# Fitting a helical minibinder to isopentenyl-diphosphate isomerase

A phenylalanine on a β-strand, surrounded by aliphatic side chains, marks this site on the Nudix hydrolase domain of *Streptomyces avermitilis* isopentenyl-diphosphate Delta-isomerase. An 82-residue minibinder was modelled against it, mainly through its first two helices. Every structure and outcome here was computed, with no binding measured.

Target: QLHRAFSVFLFDEQGRLLLQQRALGKYHSPGVWSNTCCGHPYPGEAPFAAAARRTHEELGVSPSLLAEAGTVRYNHPDPDSGLVEQEFNHLFVGLVQSPLRPDAEEIGDTAFVTAAELAERHAKDPFSSWFMTVLDAA

Starting binder: RSFFDILVDLAREARRRYGREAAQRFARLMLKLWAYAARGGDPSDLFGDDDDEMRRRLRRFFREALENGESPADAFRRLIRQ

Predicted starting complex, target first:
Amino acid sequence: QLHRAFSVFLFDEQGRLLLQQRALGKYHSPGVWSNTCCGHPYPGEAPFAAAARRTHEELGVSPSLLAEAGTVRYNHPDPDSGLVEQEFNHLFVGLVQSPLRPDAEEIGDTAFVTAAELAERHAKDPFSSWFMTVLDAA
Amino acid sequence: RSFFDILVDLAREARRRYGREAAQRFARLMLKLWAYAARGGDPSDLFGDDDDEMRRRLRRFFREALENGESPADAFRRLIRQ
Repeated sequence: QLHRAFSVFLFDEQGRLLLQQRALGKYHSPGVWSNTCCGHPYPGEAPFAAAARRTHEELGVSPSLLAEAGTVRYNHPDPDSGLVEQEFNHLFVGLVQSPLRPDAEEIGDTAFVTAAELAERHAKDPFSSWFMTVLDAA
Repeated sequence: RSFFDILVDLAREARRRYGREAAQRFARLMLKLWAYAARGGDPSDLFGDDDDEMRRRLRRFFREALENGESPADAFRRLIRQ
């Protein structure tokens, strides 16, 4: 099945990418790292509005220069279900200049990383299966 | 200074000089350049390794993309093809 989704990539003044880690108490994928913010629009909600809304809800920020960077169709097997998960994913990029206010029920940690630091983290820590696919499509 | 500090500086400059829509286009190009670097690409291959030269080449590249009406995707494809 095809699902609508969004993926947000925010950068700081030093050009580092903001990553989030799912809170360890979460039932699905606890402790998994990913890009700044991901989610699914509400029915009838434009992906831009969903991206801005959810970023504010999870991280307490309203990014500047938020712009759609394209879309990607994500098709990966889900080992738990045995099915292929399909998403039509709207990509957004922006800048963050204000302190974060992470929602501790959603987010266990955050990190601003350089491109080199991302490679090190990806080798050591659990990341969402879609992260590199989405980053490559950008 | 790193290449990415310069990118952020220029994104803000683009907003001041050309407005919000141009700055948003620059931000989309930033993601593509960041992804290029994350996959092992070297920005100095595209823009040189001196801060002043990087700034000049980035400004020229972005101005040309705006003047030509290029989408960020088309502008990036033109850049890496050089």

Each design was made from, and compared with, the best so far, called the reference.

## 1. Asp5Ala

Binder Asp5, in helix 1, rested against target Gln14. Its replacement came out far ahead in the prediction and became the reference. Alanine kept that contact, so the gain may reflect its helix propensity, or the removal of a negative charge near target Glu13.

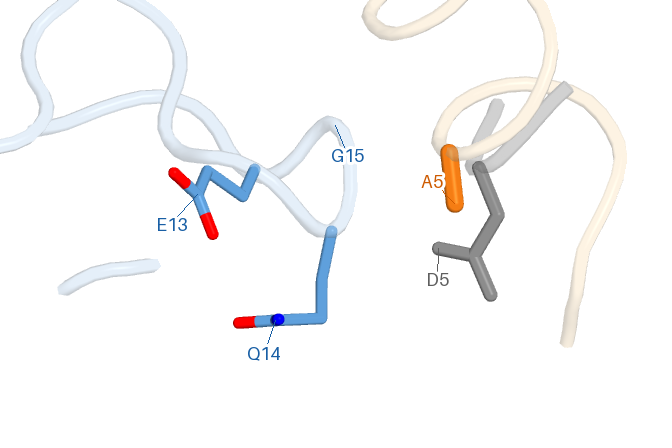
Asp5Ala beside target Glu13, Gln14 and Gly15, with the old side chain gray, the new one orange and target residues blue. The close-ups each come from a single predicted structure, whose polar contacts are dashed; only those that persist from model to model count as bonds in the text.

## 2. Ala27Ser/Leu31Lys

In binder helix 2, Ala27 touched target Val93, while Leu31 lay against target Phe9, Phe11, Val93 and Ala138. The pair was computed to be unfavorable and was dropped. Ser27 kept its contact; Lys31 left target Phe11 and hydrogen-bonded to the target backbone at Val134, Leu135 and Ala137. Those bonds probably could not repay placing polar groups on a hydrophobic surface.

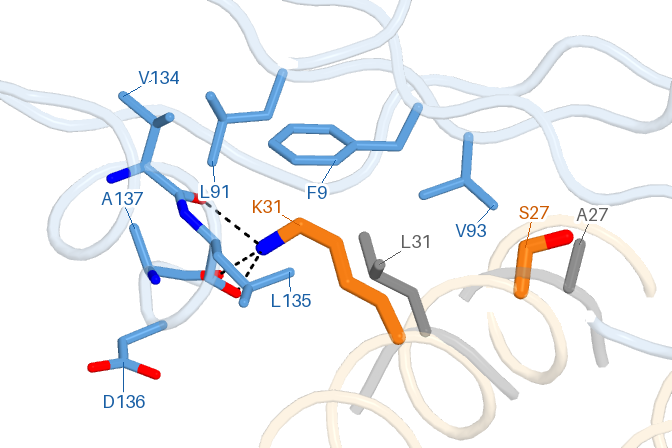
Leu31Lys and Ala27Ser with target Phe9, Val93 and Leu135.

## 3. Gln24Asn/Ala38Val

Binder Gln24 hydrogen-bonded to the backbone of target Leu66 and touched Ala67; binder Ala38 met target Ala115. The prediction was essentially unchanged, and the reference stood. Asn24 bonded to the target's Glu68 backbone instead, and Val38 added target Leu118, but binder Leu31 lost target Phe11, perhaps offsetting any gain.

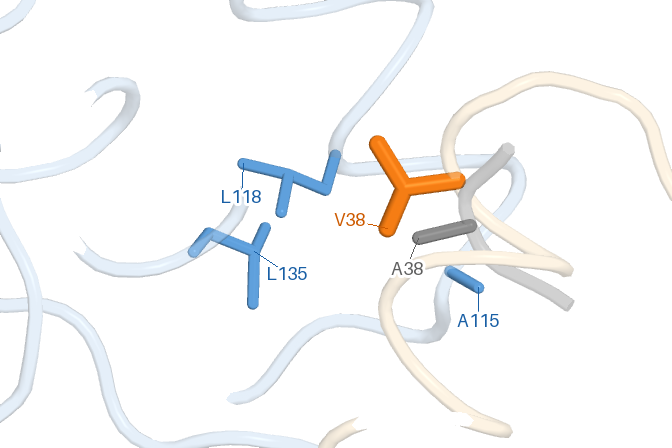
Ala38Val with target Ala115, Leu118 and Leu135.

## 4. Arg20Gln

Binder Arg20, in helix 2, only grazed target Phe48. Its replacement was computed to be neutral and was not kept. Glutamine brushed target Leu65 just as lightly, as suits a peripheral position.

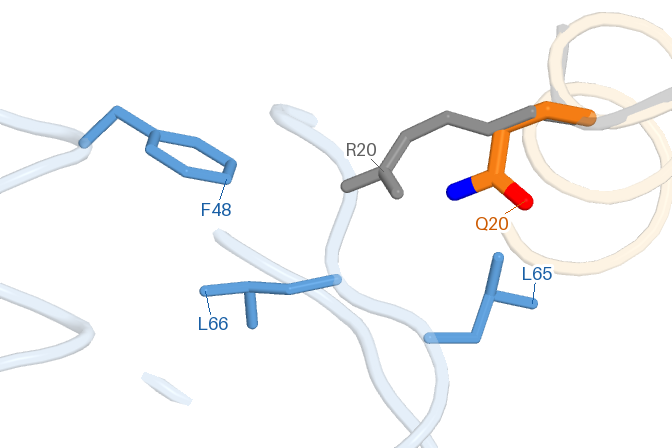
Arg20Gln near target Phe48, Leu65 and Leu66.

## 5. Phe4Ile

Binder Phe4, in helix 1, lay over target Gly15. This design came out far behind in the prediction and was discarded. Isoleucine touched both Gly15 and Phe11 of the target, while binder Ala5 and Ala23 lost their contacts. A flat ring may cover a glycine better than a β-branched side chain can.

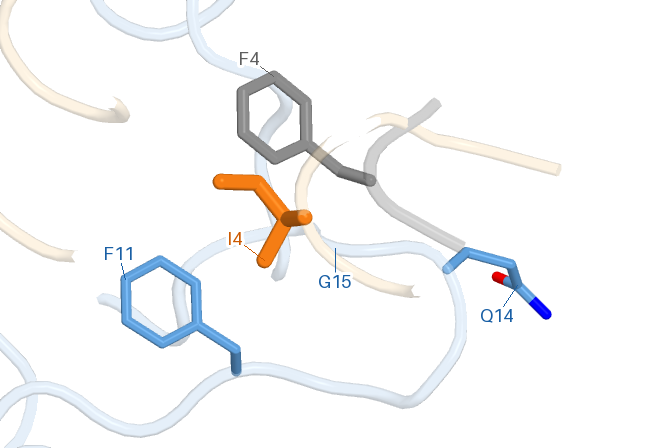
Phe4Ile with target Phe11, Gln14 and Gly15.

## 6. Trp34Phe/Ala38Val

Binder Trp34 sat among target Phe11, Leu17, Thr114, Ala115, Leu118 and Leu135, hydrogen-bonding to the Gly15 backbone; binder Ala38 touched target Ala115. The combination was computed to be favorable and became the reference. Phe34 gave up the hydrogen bond and target Leu118 and Leu135, and Val38 took over those leucines. Since Val38 had brought no gain in design 3, the smaller ring may have mattered, alone or by making room for valine.

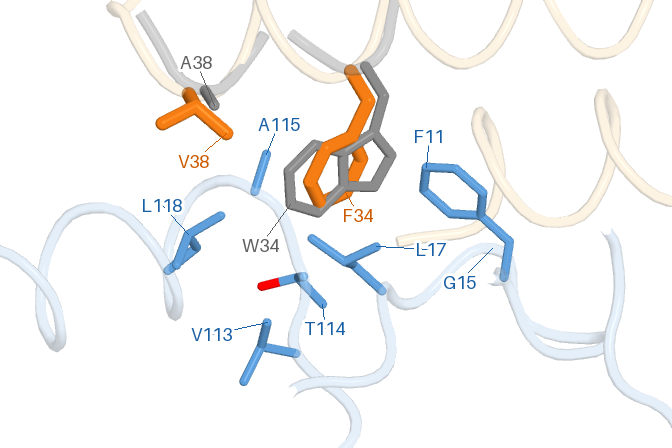
Trp34Phe and Ala38Val with target Phe11, Leu17, Ala115 and Leu118.

## 7. Arg1Glu/Arg28Asn

Binder Arg1 had no stable partner, and Arg28, in helix 2, leaned on target Ala69. The design came out level and was set aside. Glu1 touched target Thr114, while Asn28 kept Ala69 and bonded to the target's Glu68 backbone. Neither arginine's charge seemed essential.

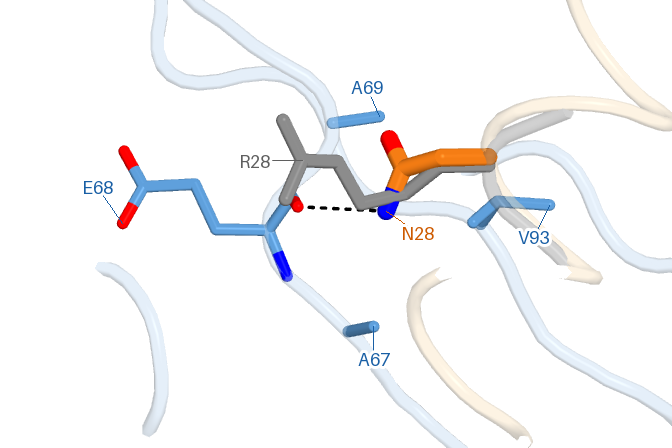
Arg28Asn with target Glu68 and Ala69.

## 8. Phe4Thr/Met30Ala

Binder Phe4 covered target Gly15, and binder Met30 pressed against target Phe11. Replacing both was computed to be strongly unfavorable, so the reference stayed. Thr4 touched both target residues, but Ala30 hardly reached the ring. Lost hydrophobic bulk was a likely cause, though design 5 suggested that losing Phe4 could suffice.

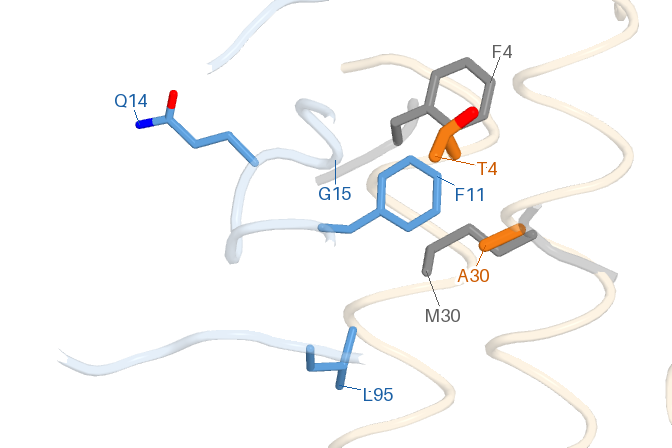
Phe4Thr and Met30Ala with target Phe11 and Gly15.

## 9. Ala5Ser/Pro43Phe

Binder Ala5 touched target Gln14, whereas Pro43, in helix 3, lay off the interface. The prediction barely moved, and neither replacement was kept. Ser5 held the contact and Phe43 found none. Serine's apparent tolerance suggested that design 1 owed more to losing aspartate than to gaining alanine.

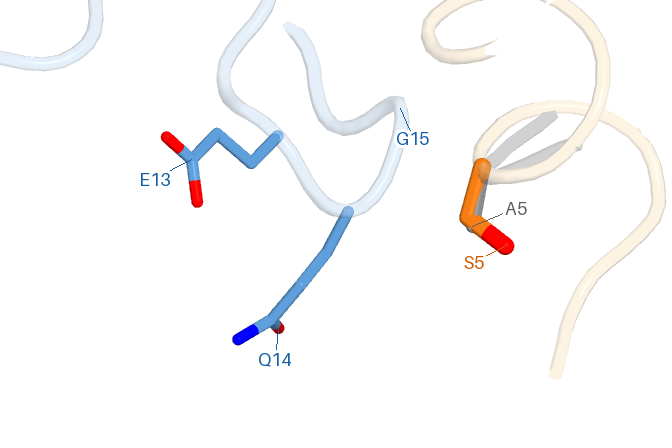
Ala5Ser beside target Glu13, Gln14 and Gly15.

## 10. Ala35Asn/Arg39Ala

Late in binder helix 2, Ala35 touched target Leu135 and Arg39 formed a salt bridge with target Asp136. The pair was computed to be neutral and was not adopted. The bridge vanished and binder Val38 lost Leu135, while Asn35 bonded to that leucine's backbone. Either the bridge was worth little or the new bond compensated.

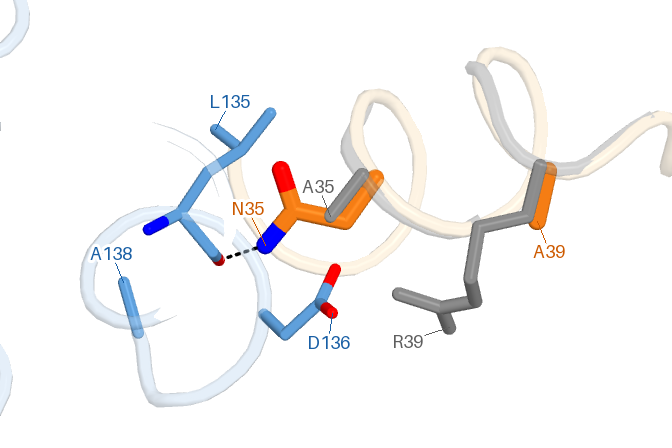
Ala35Asn and Arg39Ala with target Leu135 and Asp136.

## 11. Arg1Met/Arg39Lys

Binder Arg1 made no lasting contact, and binder Arg39 paired with target Asp136. This design tied with the reference, which remained. Met1 was equally unattached, and Lys39 preserved the salt bridge, so either cation appeared to serve.

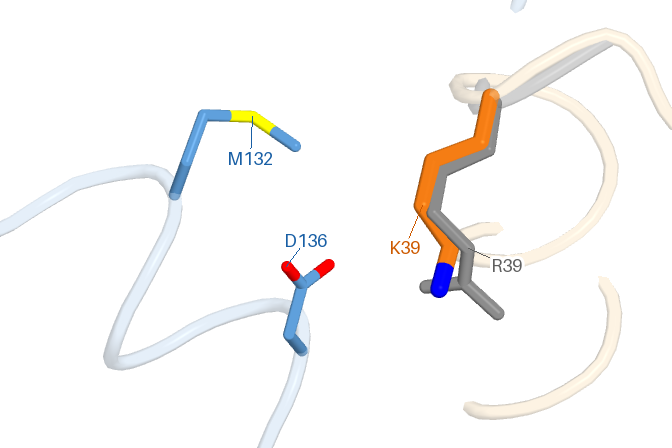
Arg39Lys with target Met132 and Asp136.

## 12. Ala11Phe/Val38Ile

Binder Ala11, in helix 1, scarcely reached target Leu65; binder Val38 contacted target Ala115, Leu118 and Leu135. The pair came out ahead in the prediction and became the reference. The new phenylalanine spread across target Leu65, Ala67, Val93, Gly94 and Leu95, while Ile38 exchanged target Leu135 for Ala119 and Met132. Both plausibly buried more nonpolar surface, though this design could not separate their contributions.

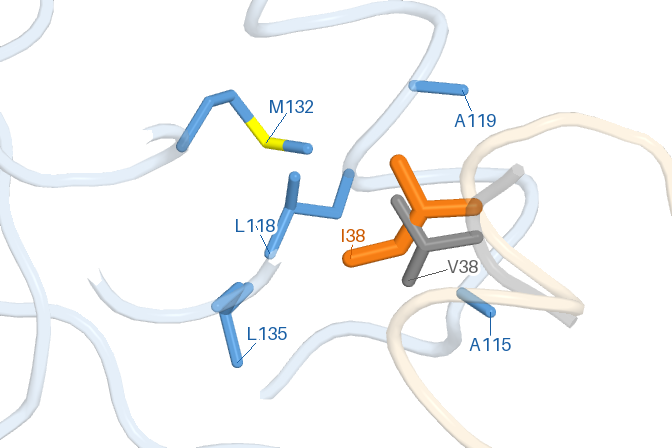
Val38Ile with target Ala115, Leu118, Ala119 and Met132.

## 13. Val8Phe/Ala27Val

Binder Val8 touched target Leu95, and binder Ala27 sat against target Ala69 and Val93. Enlarging both came out far behind in the prediction and was rejected. Phe8 lay against target Glu13 and Gly15 instead, Val27 traded target Ala69 for Phe11, and binder Ser2, Phe4 and Ala5 lost their hold on target Gln14 and Gly15. Crowding had probably shifted the binder.

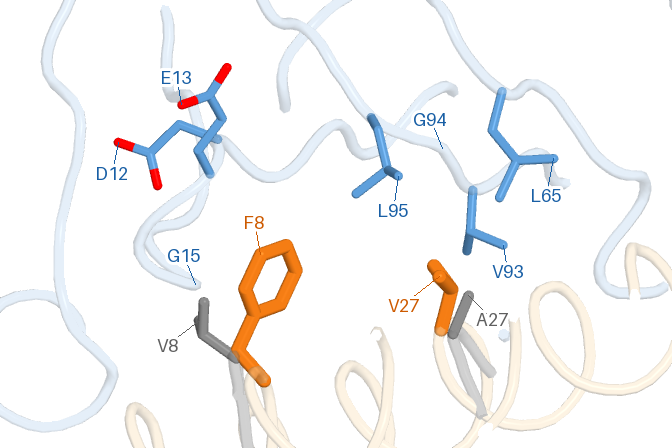
Val8Phe and Ala27Val, with the old binder laid onto the new pose, near target Glu13, Gly15, Val93 and Leu95.

## 14. Lys32Ile

Binder Lys32, in helix 2, hydrogen-bonded to the backbone of target Ala138. Its replacement made no real difference to the prediction and was not retained. Isoleucine simply leaned on the same alanine, suggesting that the bond was dispensable.

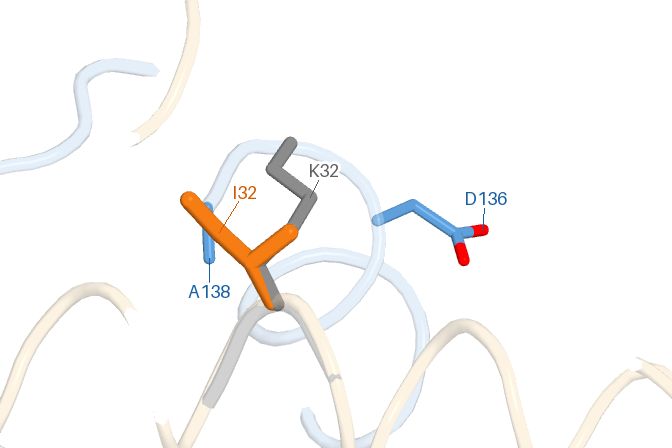
Lys32Ile with target Asp136 and Ala138.

## 15. Ser2His/Leu31Ser

Binder Ser2 bonded to the backbone of target Gln14, and binder Leu31 nestled among target Phe9, Leu91, Val93 and Ala138. The design was computed to be unfavorable and was dropped. His2 found no partner, and Ser31 exchanged all that packing for a bond to the target's Leu135 backbone. As in design 2, a polar residue at 31 accompanied a loss, though neither design isolated it.

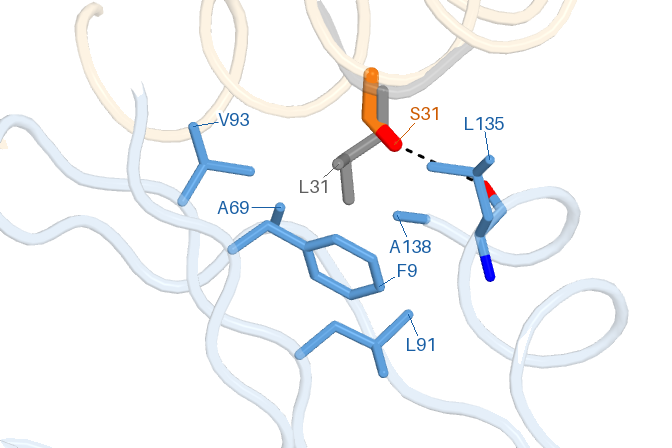
Leu31Ser with target Phe9, Leu91, Val93 and Leu135.

## 16. Arg12Tyr/Arg77Ala

Binder Arg12, in helix 1, lay along target Leu95; Arg77, in helix 5, bonded to the backbone of target Ala138. The outcome was computed to be neutral, leaving the reference in place. Tyr12 added target Leu65 and hydrogen bonds to target Ser64 and Gln97, while Ala77 lost contact. Gain and loss may have cancelled, or both were minor.

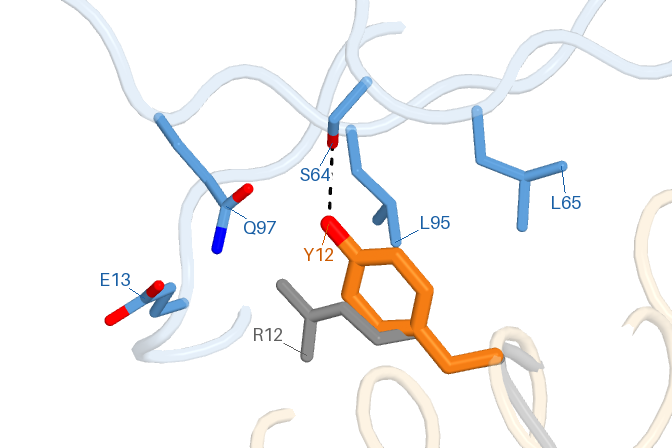
Arg12Tyr with target Ser64, Leu65, Leu95 and Gln97.

## 17. Phe11Gln/Arg39Lys

Binder Phe11 covered the target patch around Leu65, Val93 and Leu95, and binder Arg39 bridged to target Asp136. This pair came out behind in the prediction and was discarded. Gln11 only skimmed target Leu65 and Ala67, while Lys39 kept the bridge. Because lysine had been tolerated in design 11, the missing ring was the likely cause.

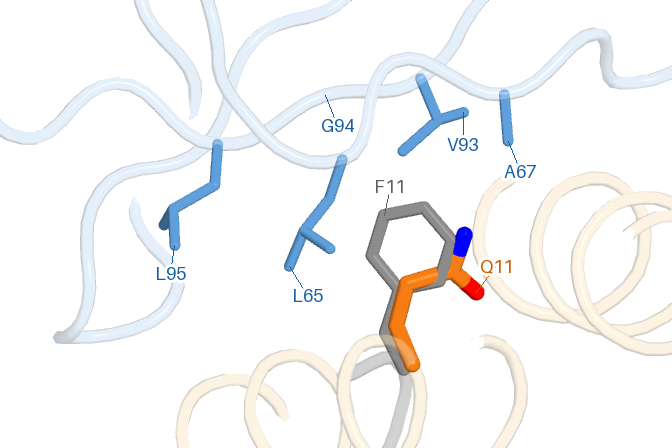
Phe11Gln with target Leu65, Ala67, Val93, Gly94 and Leu95.

## 18. Gln24Asn

Binder Gln24 now rested on target Glu68. Shortening it came out even with the reference and was not carried forward. Asparagine added a bond to that residue's backbone, while binder Arg28 and Met30 each lost a contact, leaving no evident net benefit.

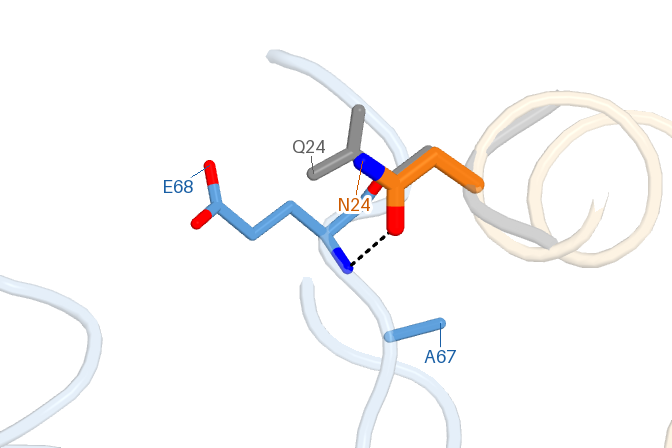
Gln24Asn with target Ala67 and Glu68.

## What the target wants

The best overall was design 12, carrying Asp5Ala/Ala11Phe/Trp34Phe/Ala38Ile. It came out far ahead of the start in the prediction, with a confidently modelled interface.

Final binder: RSFFAILVDLFREARRRYGREAAQRFARLMLKLFAYAIRGGDPSDLFGDDDDEMRRRLRRFFREALENGESPADAFRRLIRQ

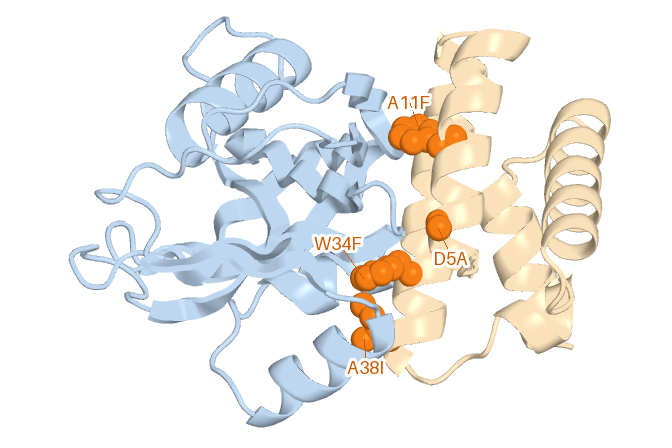
The final complex, with the target pale blue, the binder pale orange and side chains that differ from the start as orange spheres.

The predictions favored a closely fitted hydrophobic face. On helix 1, that meant binder Phe4 over target Gly15, a small uncharged residue at 5, and binder Phe11 across target Leu65, Val93 and Leu95. On helix 2, it meant binder Met30 and Phe34 against target Phe11, binder Leu31 against target Phe9 and Val93, and a branched aliphatic residue at 38 against target Ala115 and Leu118. Much of this rested on paired replacements.

The predictions disfavored aspartate at binder position 5, β-branched residues at 4, polar residues at 11 or 31, and enlarging 8 and 27 together. Binder positions 1, 12, 20, 24, 28, 32 and 39 tolerated the replacements tried, and extra hydrogen bonds there brought no predicted gain.